User: Which surface of the target does this binder cover? The target is a DeoR C terminal sensor domain-containing protein from an unclassified Lysinibacillus, and the design is a 67-residue minibinder.

Target sequence: MVDPSSTAFELIKALYDKQDLTLITNSIKILNEFSDSHFQIISTGGELRRKSLSLVGPAAEATVDRYFADIHVFSCKGISLEHGITESNEPEAELKKIMLKNSKINLLLVDQTKFDKAAFLKLFDFSDIDVLVTDKKPSTEWIEKLKANDVQLIY

Starting binder: SYLKAMIDFVKEELKAAKEEGLSETYINWLKRVLKELQEKERKGIPDNNPKYLIVLKARAKIERIQN

The two are predicted to dock like this:
């Protein structure tokens, strides 16, 4: 399952040569740009959110809840030692909660600009995810926090 | 620079992927990526995009989840 983040989009591009991938996504950009690919693509349907070019709402939530995935790839607005994984958009957050619940492995992709930032909504605790991938070595405090929550940190 | 970090990661990942017996499709993709990055280095093209480094590392993890 894949969210509308630009990092997730670039990951799907990098996976283009991989066979037997099924994508479940609410991203209009992914649906459009890979419409002629060999990927099996399942749209969530739902209401268009123009600011993020994504599909959200009860119909999208019901669709996502019907599926189980091996991997959930997502991003967020910020991560905080005190407040956890945070988001700024409630309709997007509701979809991510269902995707996390129904996926075996949850991968959070964040660059250094997201560290020590808290957005409007609490999305997850670090105990809810399996892997965090980032671009540079975080502080020792972050490394200890993630290890204490059994999160594999990749930097 | 992210370019040097990406080149170093791909070189190490190629070695690991061969030792772990990961797919030929993945190994060939890593070889193509390495060639492209090395060409950018020779031409002096800077690449400070953290997004692609994250993508390389995420793909490496995904290739191993299938076990």

Expert: It covers a target helix running from about Ser6 to Leu15, neighbouring strands that present hydrophobic residues such as Ile71, Leu109, Val133 and Ile154, and loops bearing the charged Asp17, Lys18, Asp111 and Asp135. The binder's third helix supplies most of the contacts. All the structures and outcomes discussed here are computed, and none is measured.

User: Does E63Q make this design a better binder?

Expert: No, it's predicted to be no different. Glu63, late in the binder's third helix, forms a salt bridge with the target's Lys18, whereas the neutral glutamine only grazes that lysine. Meanwhile, the binder's Arg59 gains contact with target Ala14 and Lys18, and its Thr25 leaves target Asp17. The salt bridge may contribute little, or the new packing may offset its loss. The starting design remains the parent sequence, the one on which the next mutant is built.

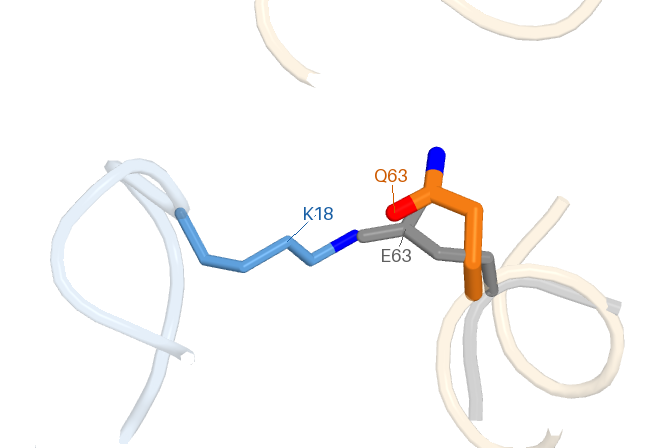
E63Q beside target Lys18, with the old side chain in gray, the new one in orange and the target in blue. Each close-up shows one of several predicted models, with close polar atoms joined by dashes; the description keeps to bonds found in a majority of the models.

User: Can you tell me whether I54L with K61H damages the interface?

Expert: Yes, predicted binding suffers. Both swaps are in the third helix. The binder's Ile54 nestles among target Thr7, Leu109, Asp111, Val133, Thr134 and Asp135; leucine, branched differently, trades Leu109 for Val110. Histidine at 61 keeps the lysine's contacts with target Val131 and Ile154 but loses its hydrogen bond to Gln152. The binder's Lys57 also loses a hydrogen bond to the backbone of target Tyr155. Either swap could be responsible, and neither is kept.

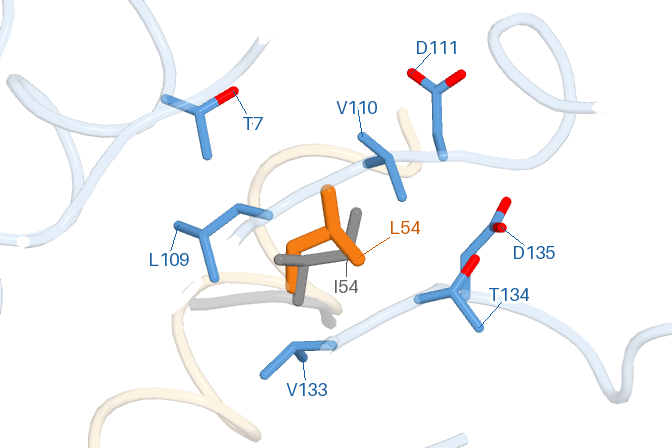
I54L among target Thr7, Leu109, Val110, Asp111, Val133, Thr134 and Asp135.

User: If K51A and E63M were the only differences from the parent sequence, would binding remain the same?

Expert: No, it is predicted to decrease sharply. Lys51, early in the binder's third helix, hydrogen-bonds to target Ser6 and lies against Thr7 and Glu10, while alanine hardly reaches Thr7. The binder's Met63 still touches target Lys18 but cannot form a salt bridge, and its Thr25 and Trp29 lose their target contacts. Since removing the charge at 63 is tolerated in E63Q, the shortened side chain at 51 is the likelier cause, though this pair cannot prove it.

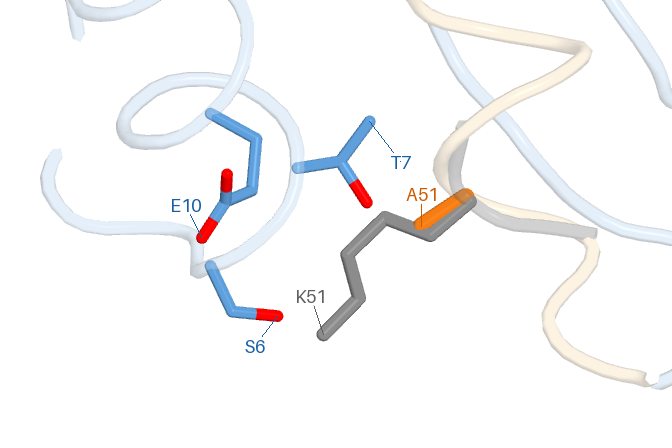
K51A beside target Ser6, Thr7 and Glu10.

User: How does K57W look for binding?

Expert: Very poor; predicted binding deteriorates greatly. In the parent sequence, Lys57 reaches from the third helix to target Ile154 and Tyr155, hydrogen-bonding to the latter's backbone. The mutant cannot be placed reliably on the target, so its contacts are unknown. A rigid, bulky indole plausibly fails to fit where a slender, flexible lysine does.

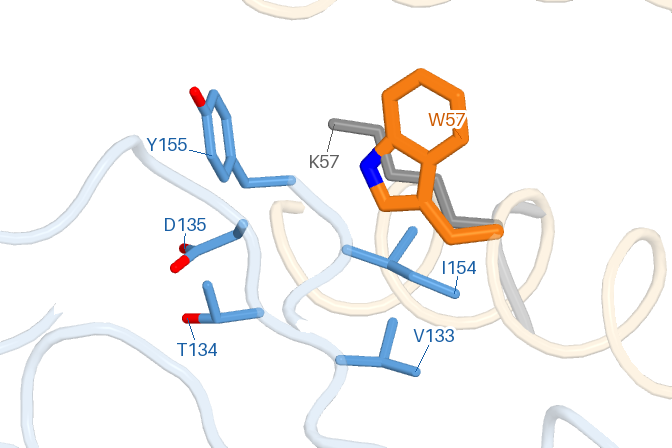
K57W with target Val133, Thr134, Asp135, Ile154 and Tyr155.

User: Does V55A make this a better binder?

Expert: Yes, the predictions say it does. Val55, on the binder's third helix, rests against Glu10 and Leu11 of the target helix, and alanine keeps both contacts. The only other change is that binder Thr25 leaves target Asp17, so the contacts don't explain the gain. Alanine favors helices more than the beta-branched valine does, and its smaller size may let the two helices sit together more comfortably. V55A joins the parent sequence.

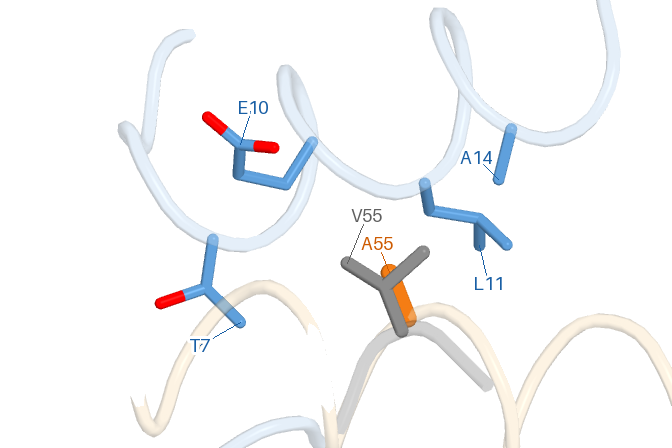
V55A facing target Thr7, Glu10, Leu11 and Ala14.

User: Would you be able to tell me whether K51E with N67Q damages the interface?

Expert: No, the pair is expected to benefit binding. The binder's Glu51 keeps the hydrogen bond to target Ser6 and adds one to Thr7, although it loses contact with Glu10 here and sits near the like-charged Asp111. A carboxylate is a good acceptor for serine and threonine hydroxyls, which may help. Position 67, the binder's last residue, makes no lasting target contact as either asparagine or glutamine. The swaps come together, so neither gets sole credit, and both enter the parent sequence.

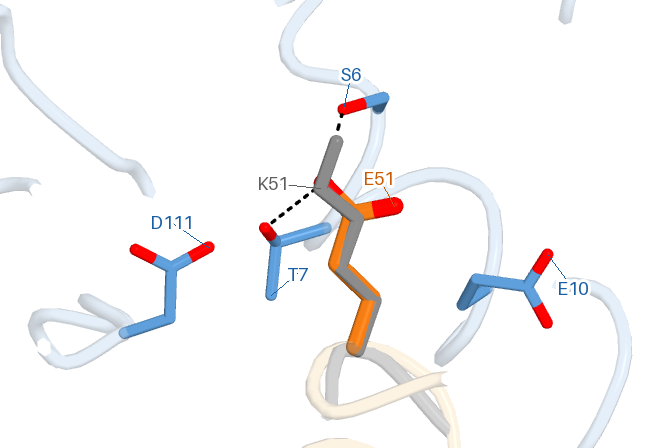
K51E beside target Ser6, Thr7, Glu10 and Asp111.

User: If E51Q were the only difference from this parent sequence, would binding remain the same?

Expert: Yes, it is predicted to stay about the same. Glutamine gives up the hydrogen bonds to target Ser6 and Thr7, but lies against Thr7 and Glu10 and donates a hydrogen bond to Asp111, with no charge repulsion. One set of polar contacts seems to substitute for the other, so a negative charge looks unnecessary. The binder keeps Glu51.

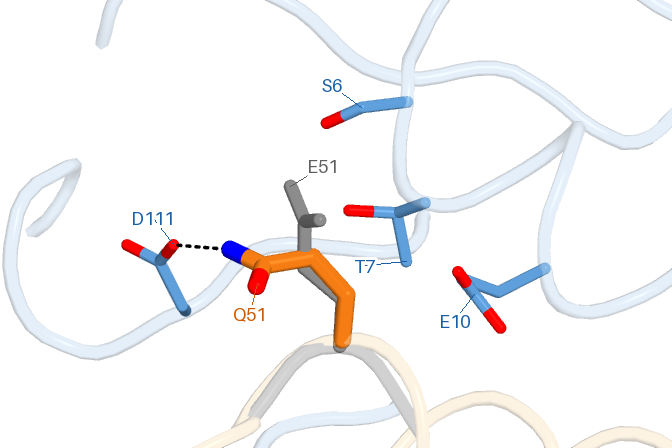
E51Q with target Ser6, Thr7, Glu10 and Asp111.

User: How does L53E look for binding?

Expert: Poor; modelled binding deteriorates. Leu53 in the binder's third helix leans on target Asp135, and glutamate does too. However, the binder's Tyr2 loses its hydrogen bond and packing with that aspartate, and its Glu51 loses the hydrogen bond to target Thr7. Putting a carboxylate beside an acidic loop residue probably unsettles this area, so Leu53 stays.

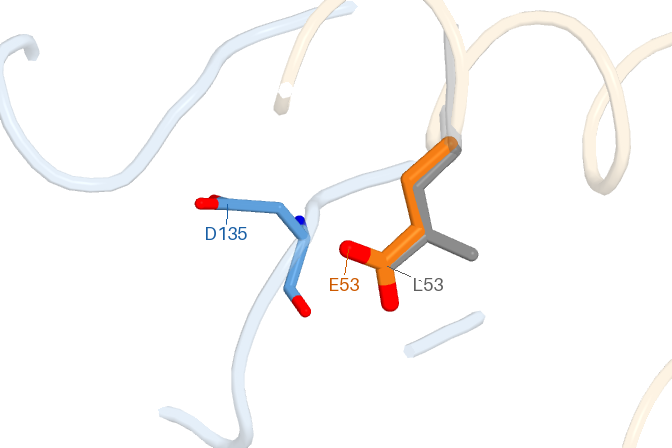
L53E next to target Asp135.

User: Do A58R and R59Y together make a better binder?

Expert: No, a far worse one, by prediction. In the middle of the third helix, the binder's Ala58 sits against target Leu11. Its neighbour Arg59 hydrogen-bonds to the backbone of target Ala14, touches Leu15 and forms a salt bridge with Asp17. The mutant has no dependable bound arrangement to inspect. Arginine may be too large for the alanine's space, and tyrosine cannot supply the salt bridge, but their effects can't be separated here.

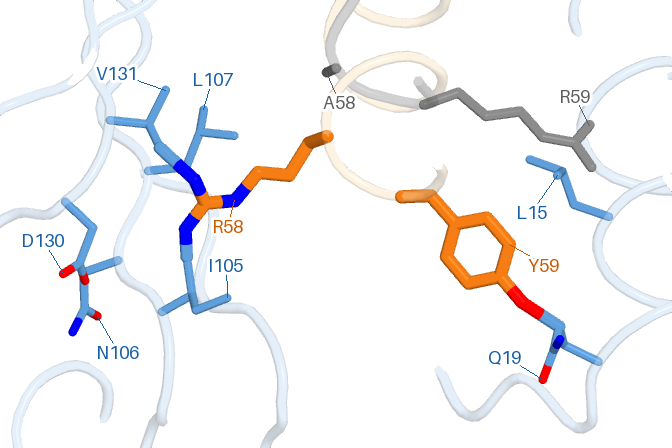
A58R and R59Y with target residues including Leu15, Ile105, Leu107 and Val131.

User: Can you tell me whether Q66L damages the interface?

Expert: No, it is predicted to benefit binding. Gln66, at the end of the binder's third helix, hydrogen-bonds to target Lys18. Leucine instead settles against target Ile71, which the binder's Ile62 and Ile65 already touch. Extending that hydrophobic cluster is probably worth more than a hydrogen bond for which water can compete. Q66L is carried into the parent sequence.

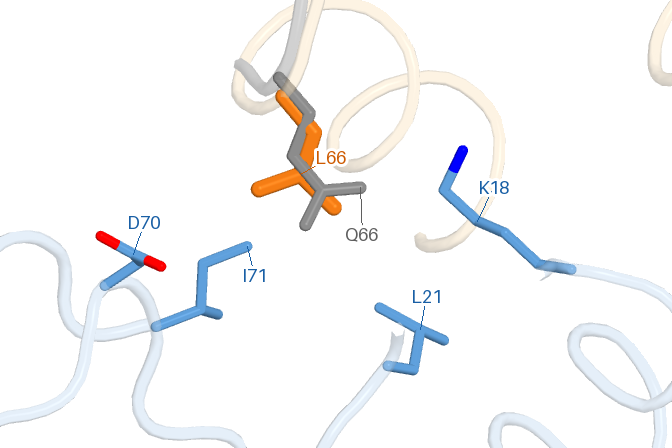
Q66L among target Lys18, Leu21, Asp70 and Ile71.

User: If R32K were the only change, would binding remain the same?

Expert: Yes, computed binding is about level. Arg32, on the binder's second helix, forms a salt bridge with target Asp17, while lysine makes no consistent target contact. The bridge appears dispensable, perhaps because the binder's Arg59 also pairs with that aspartate. The parent sequence is unchanged.

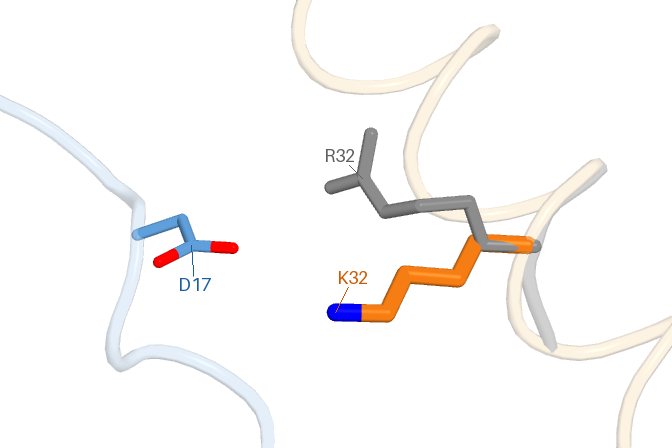
R32K with target Asp17.

User: How does Y52R look for binding?

Expert: Unremarkable, with predicted binding unchanged. Tyr52 in the binder's third helix only skims target Glu10, and arginine does the same. Opposite charges might suggest a salt bridge, but none appears, presumably because this position lies at the fringe of the interface. Tyr52 stays.

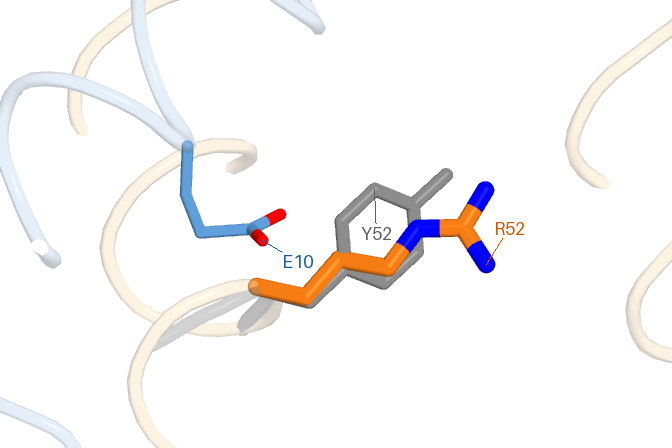
Y52R near target Glu10.

User: Does E51K, restoring the original lysine, make this a better binder?

Expert: No, it's no different in the predictions. In the current parent sequence, Glu51 touches target Ser6, Thr7 and Glu10, and lysine does likewise. It keeps the hydrogen bond to Ser6, loses the one to Thr7 and avoids the like charge near target Asp111. This cautions against crediting the earlier paired gain to glutamate alone, although the binder now also carries Leu66. Glu51 is retained.

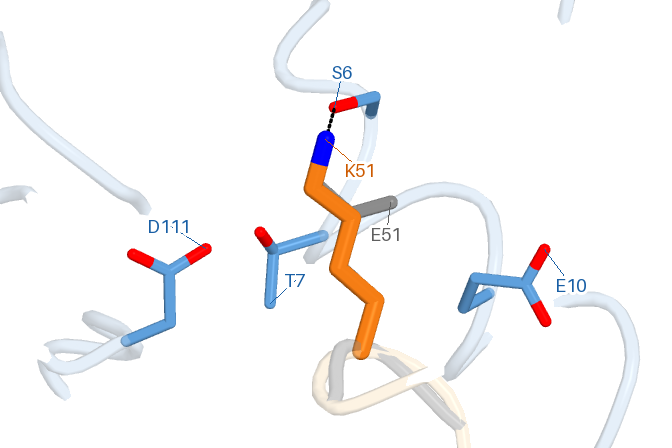
E51K beside target Ser6, Thr7, Glu10 and Asp111.

User: Could you tell me whether P50K with R59Y damages the interface?

Expert: Yes, binding is expected to suffer. Pro50, at the start of the binder's third helix, touches target Asp135; lysine instead forms a salt bridge with Asp111. Tyrosine at 59 lies against target Ala14 and Leu15 but loses arginine's backbone hydrogen bond and its salt bridge to Asp17. The binder's Glu51 also loses its hydrogen bonds to target Ser6 and Thr7, while its Ala58 gains contact with target Leu109. The losses seem to outweigh the gains, and neither swap is kept. Because tyrosine at 59 still allows a bound arrangement here, A58R becomes the stronger suspect in the earlier, larger drop.

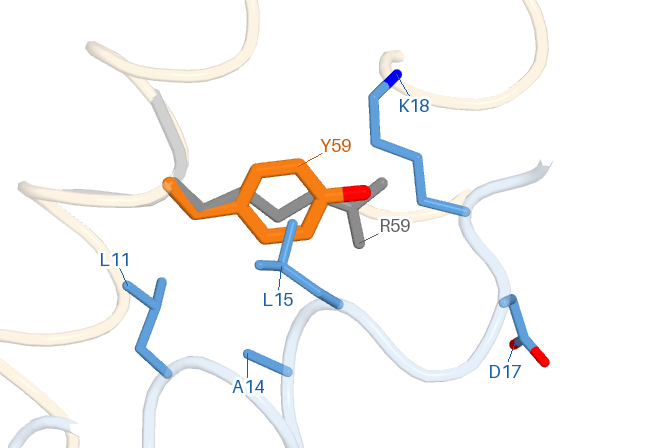
R59Y with target Leu11, Ala14, Leu15, Asp17 and Lys18.

User: If I54A were the only difference from the parent sequence, would binding remain the same?

Expert: No, it is predicted to fall steeply. The binder's Ile54 spans the target's helix, strands and loops, touching Thr7, Leu109, Asp111, Val133, Thr134 and Asp135. Alanine reaches only Asp135. Nearby contacts shift too: binder Ala58 and Lys61 pick up target Val133 and Val131, while binder Glu51 and Lys57 lose target Glu10 and Ile154. This lone swap shows that the isoleucine matters, most likely because it fills a hollow that a methyl group leaves empty.

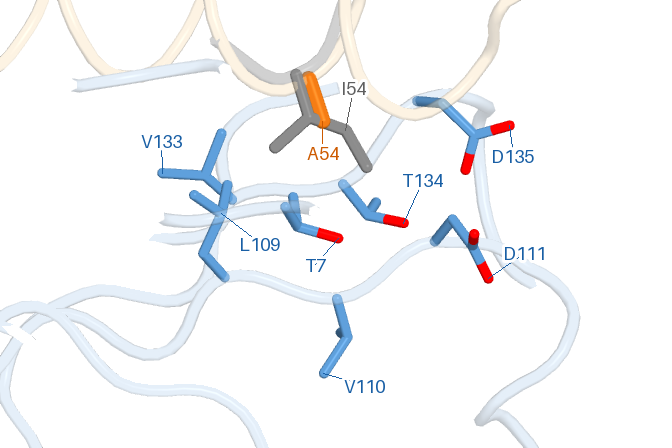
I54A among target Thr7, Leu109, Val110, Asp111, Val133, Thr134 and Asp135.

User: How do Y52W and I65L look for binding?

Expert: Unremarkable, with modelled binding about the same. Tryptophan at 52 reaches target Ala14, where tyrosine only brushes Glu10. Leucine at 65, near the end of the third helix, keeps isoleucine's contacts with target Ile71 and Ile105. Both sites appear tolerant of these swaps, unless opposing effects cancel, and the parent sequence stays as it is.

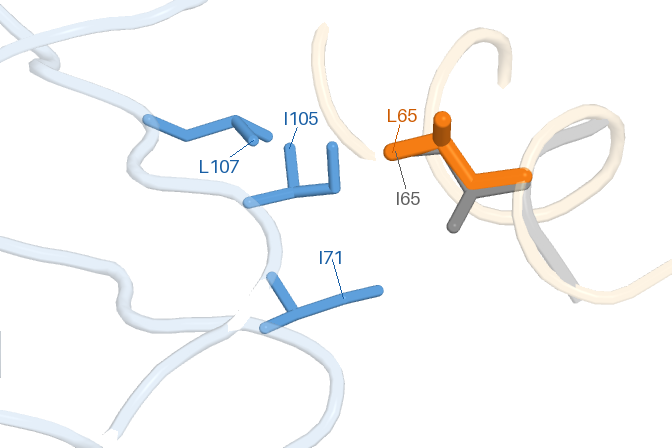
I65L beside target Ile71, Ile105 and Leu107.

User: Do I54V and A58Q make this a better binder?

Expert: No, it is predicted to be a much worse one. Valine shortens the binder's well-surrounded Ile54, and glutamine puts a longer, polar side chain where its Ala58 meets target Leu11. No trustworthy placement emerges, so the new contacts are unknown. Underfilling one site, overfilling the other, or both could explain it, and neither swap is kept.

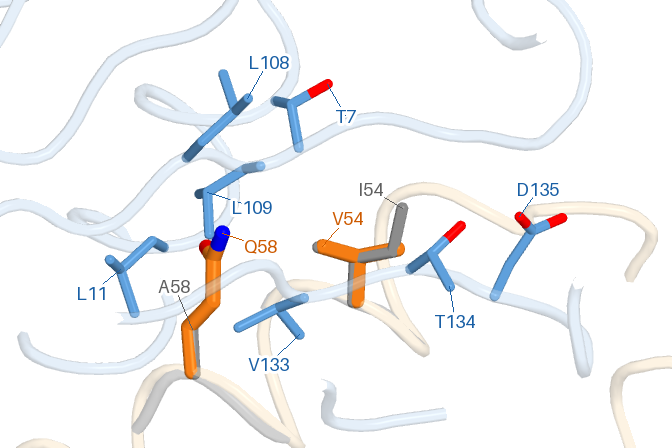
I54V and A58Q laid onto the parent sequence's pose, with target residues including Thr7, Leu11, Leu109 and Val133.

User: Which design comes out best overall?

Expert: The one carrying V55A, K51E, N67Q and Q66L. It is predicted to bind far better than the starting design, and its interface is modelled with confidence.

Final binder: SYLKAMIDFVKEELKAAKEEGLSETYINWLKRVLKELQEKERKGIPDNNPEYLIALKARAKIERILQ

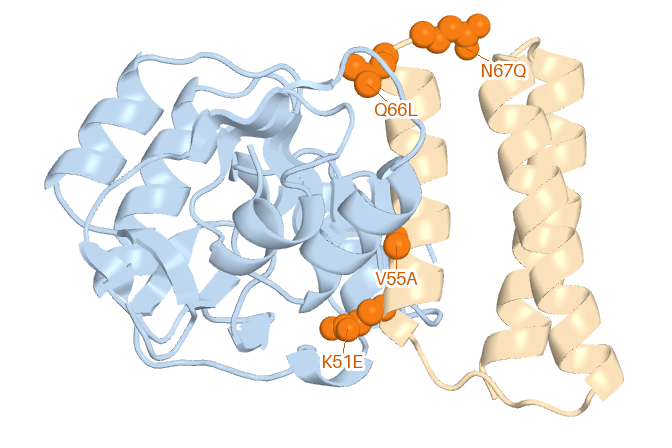
The whole final complex, with the target in pale blue, the binder in pale orange and the side chains that differ from the start as orange spheres.

User: What does this target want from a binder?

Expert: The predictions favor a helix with a closely fitted hydrophobic face. On the binder, that means isoleucine at 54, small alanines at 55 and 58 against the target helix, and aliphatic side chains at 62, 65 and 66 around target Ile71.

Around that face, they favor long polar side chains. Binder position 51 does about equally well with glutamate, glutamine or lysine. Lysine suits 57, where it reaches the backbone of target Tyr155. The binder's Arg59 and Lys61, which meet target Asp17 and Gln152, look worth keeping, though they change only in paired swaps. Binder positions 32, 52 and 63 show some latitude.

The predictions disfavor shrinking 54 to alanine, tryptophan at 57, and glutamate at 53 beside target Asp135. With less certainty, since the evidence comes from pairs, they also argue against enlarging 58 or cutting 51 down to alanine.